The binder covers a mostly helical surface of the plasmid maintenance system killer protein from Bacillota, where exposed hydrophobic side chains lie among polar and charged ones.

Target sequence: MEVRYKTKKLKKICENFQLAQKEFGQDIAKKLFQRLNELKAAKSLYDISRLPATGFHKLEGSRKGQYAVYLVHPFRLVFKPITISENQTQDEIDLSKIVIIQIEEVIDYHGKEKR

Starting binder, an 81-residue minibinder: MTKEEKEDAILYKKLNGLWMDTALAATASKDIKKLKIYISIFKGIIKIAKKKKKNQNILELLFAAEAAEKFTSKKLKKLEQ

In silico complex, binder last:
């Protein structure tokens, strides 16, 4: 699946293990790279939904329309679909048609509400 | 791109596709014989990827293959009890 990045800084970190290691530490950086491999290997988001160990789920509230996969607790990798159709509702989105995503953020959910 | 970089890109695409197909199959299966085959495939990917850690994509694949091998081996052990 095509993986894009929200910012140049995020792209540099996600494309260089040493930079990811400096930013997040070794355990989170290894898991981040594992998740990036899974996302790139998937034909669509449907494949990711079939890998329960990823913790793949929808986000809510201010991040409605975005998704996450687990890193090392409490960190998560947040991303959003890049769709051609602007008229799709979140409840009608077919995961098998999502083949391009944008990485939004590595976020620490420690003590935060579920989103 | 160097000849090596082009060859590594081709290798990565092939192994990453094999990894995903194997990971999906291993996740869905409770067949001990099939799980042993999937573990062997992950171990093969790990062996190849370890030789090319300088390639960023292959390093990502190495981490994914190690995790999948570990997860699948643990699943197999539970089923053999």
């Amino acid at each position: 699946m095509e993986v894009r990045y929200k910012t140049k800084k995020l792209k540099k970190i996600c494309e260089n293990f040493q930079l990811a290691q400096k930013e997040f530490g070794q355990d989170i950086a290894k898991k981040l790279f594992q998740r990036l491999n899974e996302l790139k290997a998937a034909k669509s988001l449907y494949d990711i939904s079939r890998l329960p160990a990823t913790g793949f789920h929808k986000l809510e509230g201010s991040r409605k329309g975005q998704y996450a996969v687990y890193l090392v607790h409490p960190f998560r990798l947040v991303f959003k679909p890049i769709t051609i159709s602007e008229n799709q509702t979140q409840d009608e989105i077919d995961l098998s048609k999502i083949v391009i995503i944008q990485i939004e953020e590595v976020i620490d959910y420690h003590g935060k509400e579920k989103r | 791109m160097t000849k090596e970089e082009k060859e590594d890109a081709i290798l990565y695409k092939k192994l990453n596709g094999l990894w995903m197909d194997t990971a999906l199959a291993a996740t869905a299966s409770k067949d001990i014989k099939k799980l042993k085959i999937y573990i062997s495939i992950f171990k093969g990917i790990i062996k190849i990827a370890k030789k090319k850690k300088k390639n960023q994509n292959i390093l990502e694949l190495l981490f994914a293959a190690e995790a999948a091998e570990k997860f699948t081996s643990k699943k197999l052990k539970k089923l053999e009890q």

At the start, the binder's first helix lies over target Asn37, Glu38, Ala41, Ala42, Arg50 and Leu51. Its third helix covers target Glu15, Phe17, Lys30, Phe33, Gln34, Asn37 and Lys40. All structures are computed, and the effect of each replacement is inferred from those predictions rather than measured. Each variant is made from, and compared with, the best design so far, called the working design.

## Variant 1: L61Y

What happens when Leu61, in the binder's third helix, becomes tyrosine?

Result: L61Y is predicted to destabilize the complex severely. Leu61 rests against target Asn37, whereas the tyrosine variant cannot be placed reliably on the target. The larger, rigid ring may not fit beside Asn37. Leucine stays.

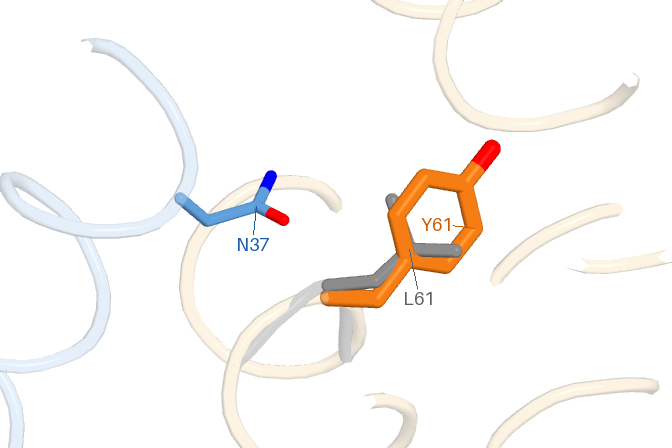
L61Y beside target Asn37, with the old side chain in gray, the new one in orange and target residues in blue. In every panel, a dashed line is a polar contact in that particular model; a bond that most other predictions lack is treated as absent in the text.

## Variant 2: W19T

How does the binder fare with threonine in place of Trp19 in its first helix?

Result: Predicted affinity is far lower. Trp19 lies against target Glu38 and Ala41, and with threonine no dependable binding arrangement emerges. A short, branched side chain probably cannot cover the surface that the broad ring does, so the replacement is dropped.

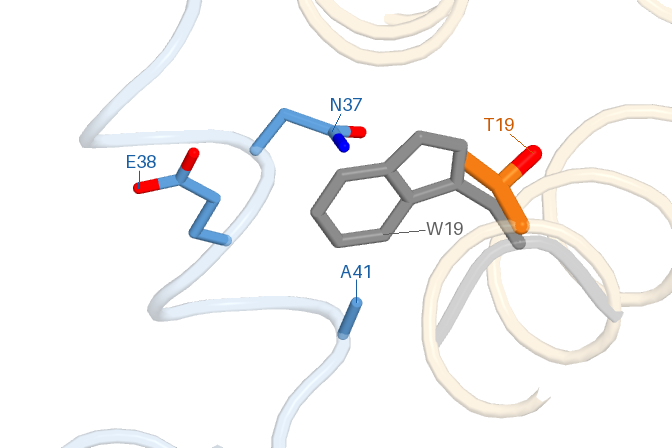
W19T, with the variant laid onto the earlier design's pose, near target Asn37, Glu38 and Ala41.

## Variant 3: N16Y

What follows from exchanging the first helix's Asn16 for tyrosine?

Result: N16Y is expected to reduce affinity sharply. Binder Asn16 donates or accepts a hydrogen bond with target Asn37 and touches Ala41, while the variant's position on the target is uncertain. Tyrosine can also form hydrogen bonds, but its hydroxyl lies much farther from the backbone, probably too far for this close pairing. Asn16 is retained.

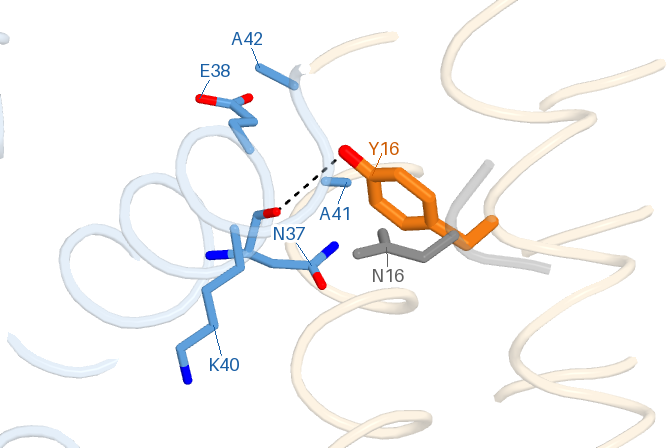
N16Y with target Asn37, Glu38, Lys40, Ala41 and Ala42.

## Variant 4: Y12L

What does leucine do in place of Tyr12, earlier in the same helix?

Result: Predicted binding is stronger. Tyr12 only grazes target Asn37 and Lys40, and Leu12 makes no consistent contact with the target. Elsewhere, binder Thr27 now meets target Pro52, while binder Trp19 loses touch with Ala41. The benefit appears indirect: leucine may favor the helix or let it settle differently, though the contacts do not establish a cause. Y12L joins the working design.

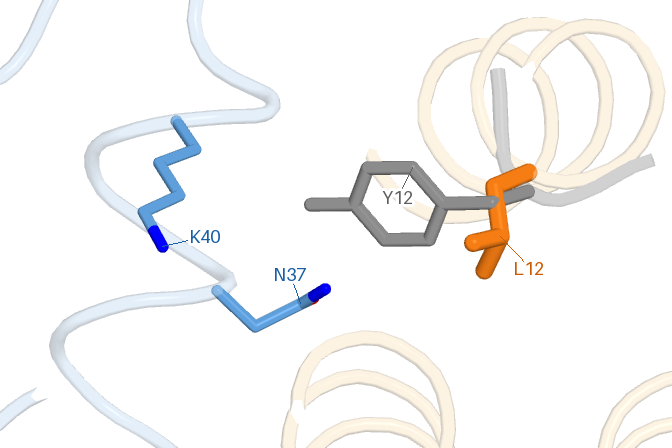
Y12L near target Asn37 and Lys40.

## Variant 5: E60I

How does the complex respond when Glu60, in the binder's third helix, becomes isoleucine?

Result: Predicted affinity falls steeply. Glu60 lies against target Phe33, Asn37 and Lys40, forming a salt bridge with the lysine. Ile60 cannot pair with that charge and instead touches Phe17, Phe33 and Gln34. The binder also loses the hydrogen bond from its Asn16 to Asn37, and the contacts of its Leu24 with Arg50 and its Gln56 with Glu15. Losses across both helices suggest that the whole binder shifts. Glutamate stays.

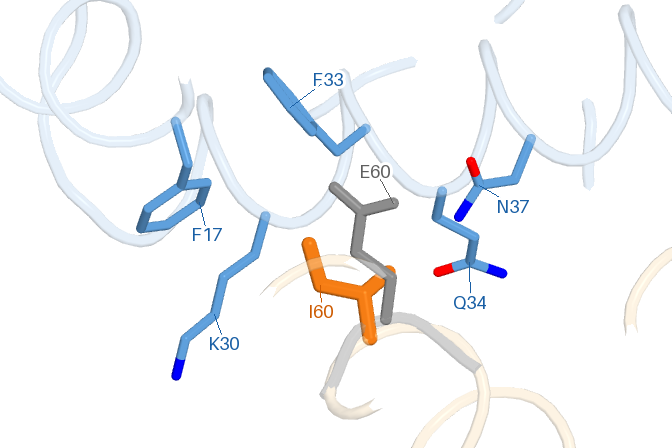
E60I, with the old binder laid onto the new pose, among target Phe17, Lys30, Phe33, Gln34 and Asn37.

## Variant 6: T27V

What is the effect of turning Thr27, in the first helix, into the similarly shaped valine?

Result: T27V is predicted to destabilize the complex greatly. Thr27 touches target Pro52, but the variant has no trustworthy docked position. Valine swaps a hydroxyl for a methyl and would seem a reasonable neighbor for proline, so the contacts leave this loss unexplained. The working design keeps threonine.

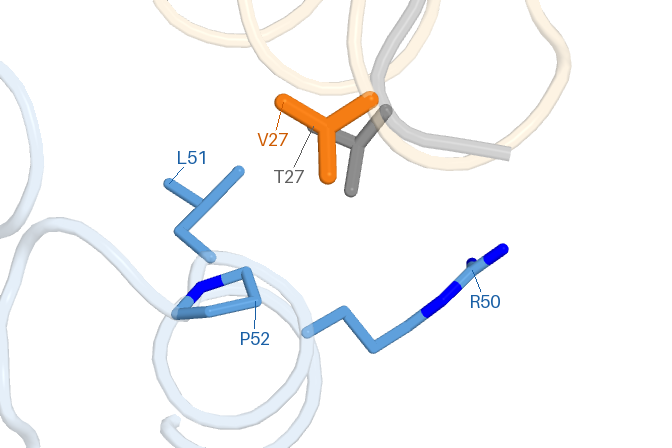
T27V beside target Arg50, Leu51 and Pro52.

## Variant 7: F63P

What happens with proline at the third helix's Phe63?

Result: Predicted binding is much weaker. The Phe63 ring nestles among target Phe17, Lys30, Phe33 and Gln34, and without it the model finds no convincing arrangement. Proline removes the aromatic surface and lacks the backbone NH that a helix needs, so both lost packing and a distorted helix may contribute. It is not adopted.

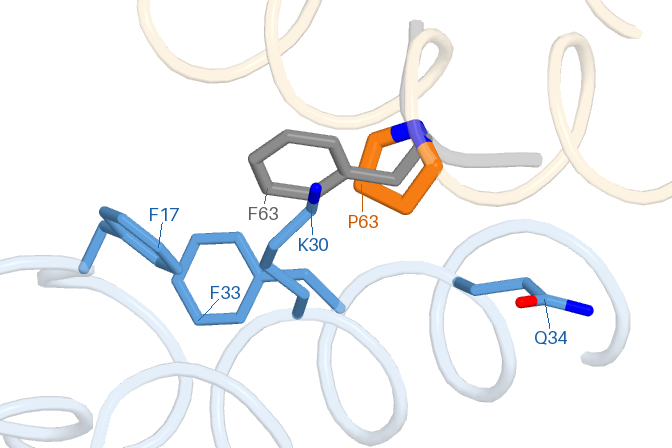
F63P, with the variant laid onto the earlier design's pose, among target Phe17, Lys30, Phe33 and Gln34.

## Variant 8: M20G

How does glycine perform in place of Met20 in the first helix?

Result: A large reduction in affinity is expected. Met20 reaches a nonpolar patch formed by target Ala41, Ala42 and Leu51, and the glycine variant has no well-defined placement. Having no side chain, glycine probably leaves the patch uncovered and may also loosen the helix. Methionine remains.

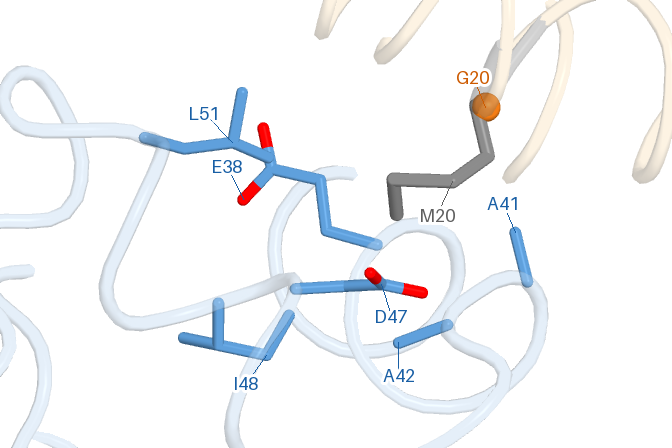
M20G, with the variant laid onto the earlier design's pose, near target Glu38, Ala41, Ala42, Asp47, Ile48 and Leu51.

## Variant 9: W19F

What changes when binder Trp19 becomes phenylalanine?

Result: W19F is predicted to stabilize the complex. Tryptophan in the working design lies against target Glu38, and phenylalanine does the same, so the contacts alone do not account for the gain. Taken with the threonine result, it suggests that a flat ring suits this position and that the smaller ring fits more easily. W19F is carried forward alongside Y12L.

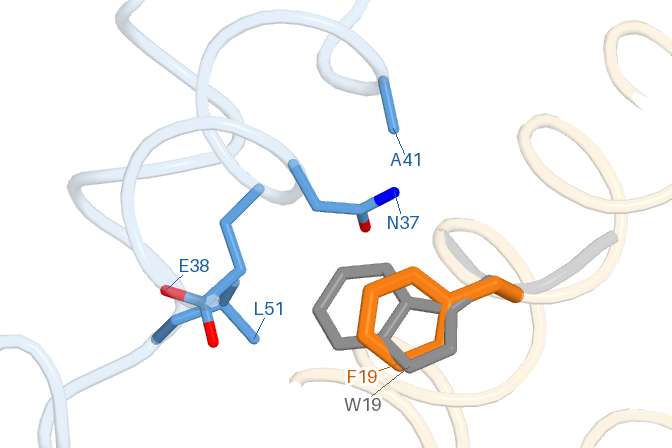
W19F with target Asn37, Glu38, Ala41 and Leu51.

## Variant 10: E60W

What does tryptophan do in place of binder Glu60?

Result: Predicted affinity is much lower. Trp60 keeps contact with target Phe33, Asn37 and Lys40, reaches Glu15 and forms a hydrogen bond to the backbone of Cys14. Binder Leu61 also gains contact with Asn37, including a hydrogen bond through its own backbone. However, the salt bridge is gone, binder Gln56 leaves Glu15 and Phe33, and binder Thr27 leaves Pro52. The new contacts apparently cannot offset putting a bulky, largely nonpolar ring here, and Glu60 is kept.

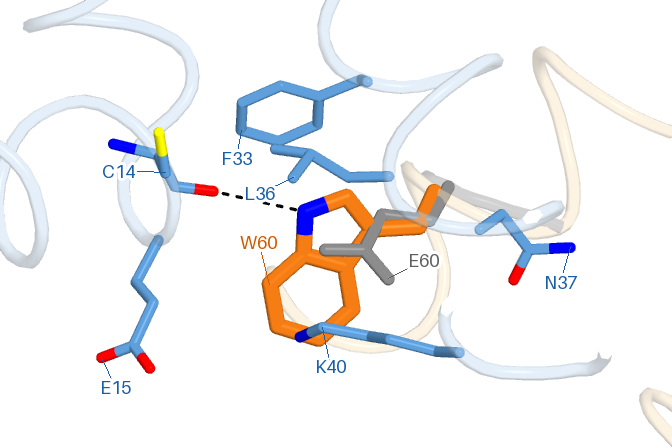
E60W among target Cys14, Glu15, Phe33, Leu36, Asn37 and Lys40.

## Variant 11: F19L

How does leucine compare with the binder's Phe19?

Result: F19L is expected to reduce affinity substantially. Phe19 rests on target Glu38, whereas Leu19 loses that contact and only brushes Asn37. Hydrophobicity alone seems insufficient, since both aromatic residues tried here fare far better than threonine or leucine in their respective comparisons. Phenylalanine stays.

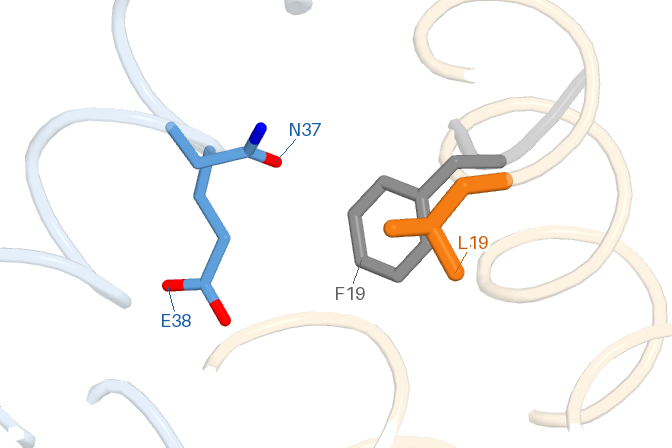
F19L near target Asn37 and Glu38.

## Variant 12: E60L

What follows when binder Glu60 becomes leucine?

Result: The complex is predicted to be strongly destabilized. Leu60 touches target Phe33, Asn37 and Lys40, as glutamate does, and adds Leu36. Binder Leu61 gains contact with Asn37, while binder Gln56 loses Phe33. With the salt bridge gone, a nonpolar group now sits beside the charged Lys40, which probably costs more than the extra packing returns. The replacement is set aside.

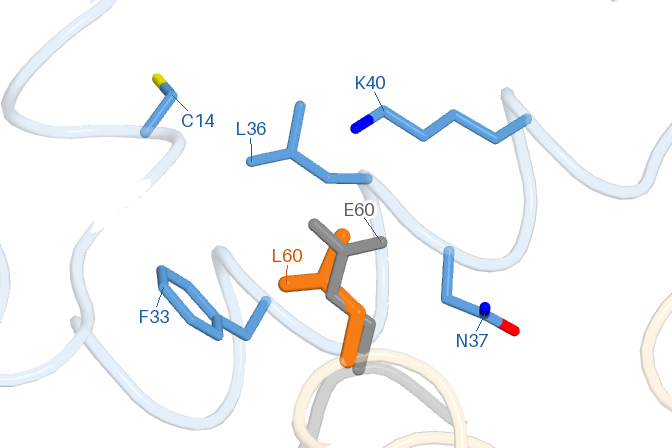
E60L among target Cys14, Phe33, Leu36, Asn37 and Lys40.

## Variant 13: M20Y

What is the effect of tyrosine at the binder's Met20?

Result: Predicted binding weakens drastically. Met20 fits against target Glu38, Ala41, Ala42 and Leu51 in the working design, but the tyrosine variant cannot be docked with any certainty. Together with the glycine result, this suggests that the patch needs filling by something slimmer and more flexible than a ring. Met20 is retained.

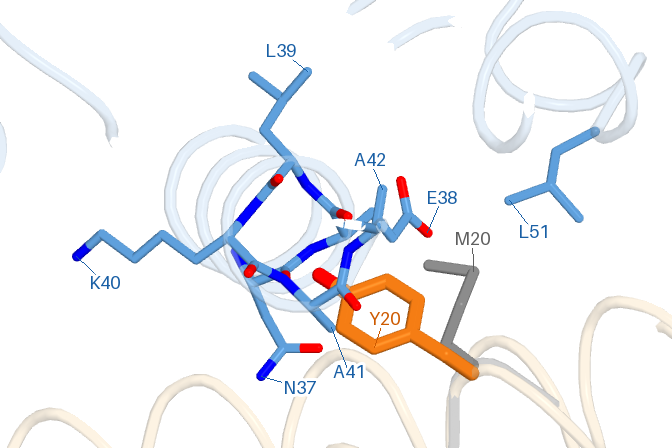
M20Y, with the variant laid onto the earlier design's pose, near target Asn37 through Ala42 and Leu51.

## Variant 14: E60N

How does the binder fare with asparagine replacing its Glu60?

Result: Predicted affinity is lower, though the drop is smaller than with isoleucine, tryptophan or leucine. Asn60 still touches target Phe33 and Asn37, and binder Leu61 gains contact with Asn37. The shorter, neutral side chain no longer reaches Lys40. Staying polar may soften the loss of the salt bridge, but glutamate remains in the working design.

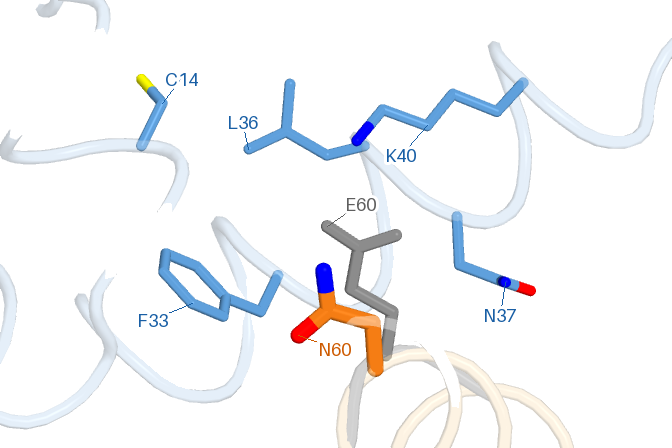
E60N near target Cys14, Phe33, Leu36, Asn37 and Lys40.

## Variant 15: E60H

What happens with histidine at binder position 60?

Result: Predicted affinity is essentially unchanged. His60 gives up the salt bridge to target Lys40, lies against Phe33, Leu36 and Asn37, and forms a hydrogen bond to the Cys14 backbone. Binder Leu61 gains packing and a backbone hydrogen bond with Asn37, while binder Gln56 loses Glu15 and Phe33.

The salt bridge therefore appears replaceable. Tryptophan makes the same new hydrogen bonds yet fares far worse, so histidine's smaller, more polar ring may be what lets it compensate. With no clear gain, Glu60 stays.

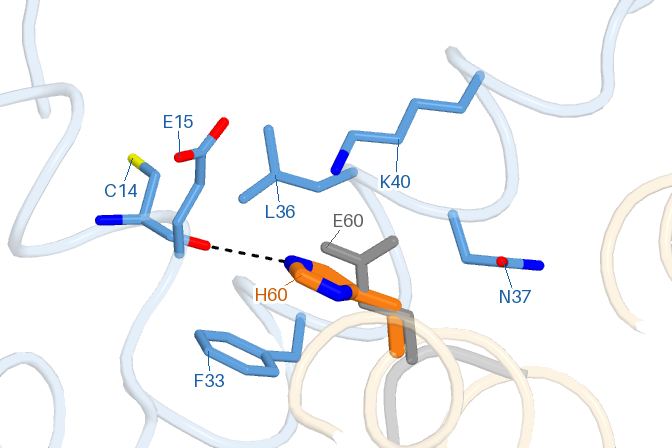
E60H among target Cys14, Glu15, Phe33, Leu36, Asn37 and Lys40.

## Variant 16: F63V

What does valine do in place of binder Phe63?

Result: F63V is predicted to destabilize the complex, although less severely than proline. Val63 keeps contact with target Lys30 and Gln34 but falls short of Phe17 and Phe33. This suggests that much of the value of Phe63 lies in reaching those two aromatic rings. It is kept.

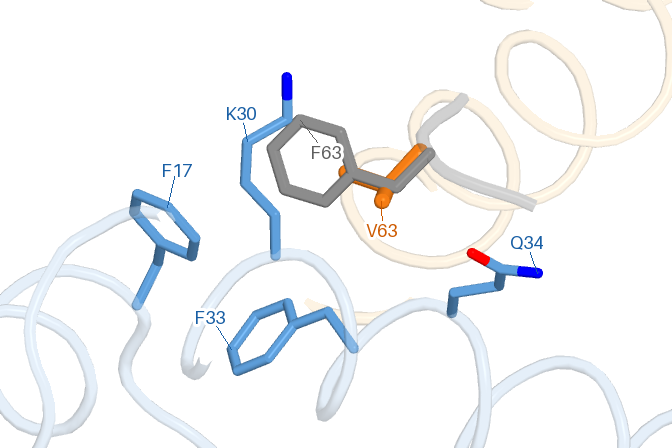
F63V among target Phe17, Lys30, Phe33 and Gln34.

## Variant 17: L61N

How does the complex respond when binder Leu61 becomes asparagine?

Result: L61N is expected to enhance affinity. Leu61 makes only glancing contact with target Asn37 in the working design, whereas Asn61 forms a hydrogen bond with it. Binder Asn57 also gains a hydrogen bond to target Lys40, while binder Gln56 loses contact with Phe33. A compact amide seems a better partner for Asn37 than either nonpolar leucine or bulky tyrosine. L61N enters the working design.

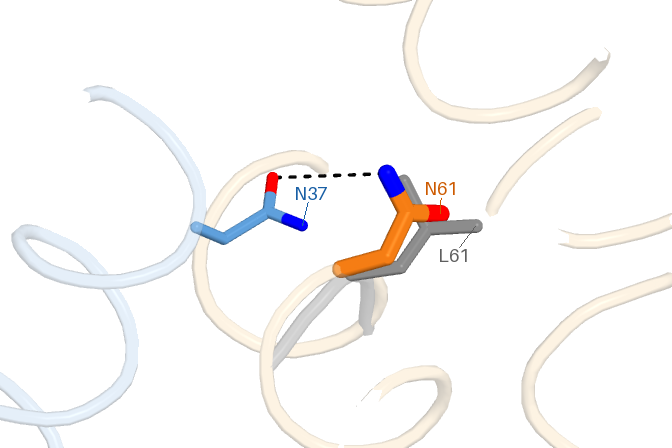
L61N beside target Asn37.

## What the target wants

The best design overall is Y12L/W19F/L61N, whose predicted binding is far stronger than that of the starting binder and whose interface is modelled with confidence.

Final sequence: MTKEEKEDAILLKKLNGLFMDTALAATASKDIKKLKIYISIFKGIIKIAKKKKKNQNILENLFAAEAAEKFTSKKLKKLEQ

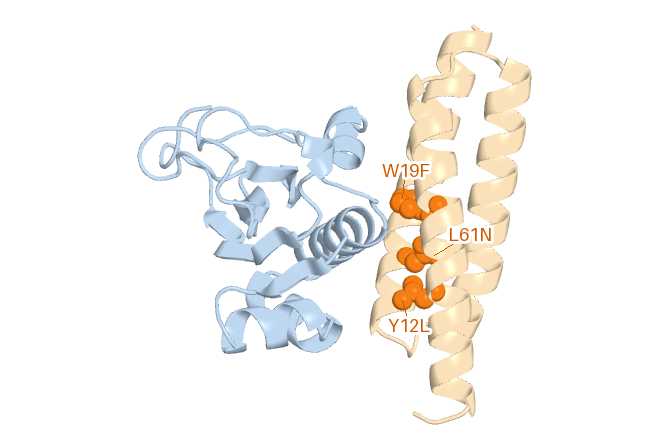
The whole final complex, with the target in pale blue, the binder in pale orange and the side chains that differ from the start as orange spheres.

The predictions favor closely fitted packing on either side of a polar center. On one side, binder position 63 needs a side chain such as phenylalanine that reaches target Phe17 and Phe33. On the other, flexible Met20 suits target Ala41, Ala42 and Leu51, and position 19 needs an aromatic ring against Glu38, preferably phenylalanine. Threonine is favored over valine at 27, near target Pro52, and leucine over tyrosine at 12, both for unclear reasons.

In the center, the predictions favor asparagines at binder positions 16 and 61, each hydrogen bonded to target Asn37. Position 60 does best with glutamate paired to target Lys40, or about equally well with histidine reaching the Cys14 backbone.

They disfavor tyrosine at 16, 20 or 61, largely nonpolar residues or asparagine at 60, threonine or leucine at 19, glycine at 20, and proline or valine at 63. Added contacts alone do not ensure stronger predicted binding: the side chain's size and polarity must also suit its place on the target.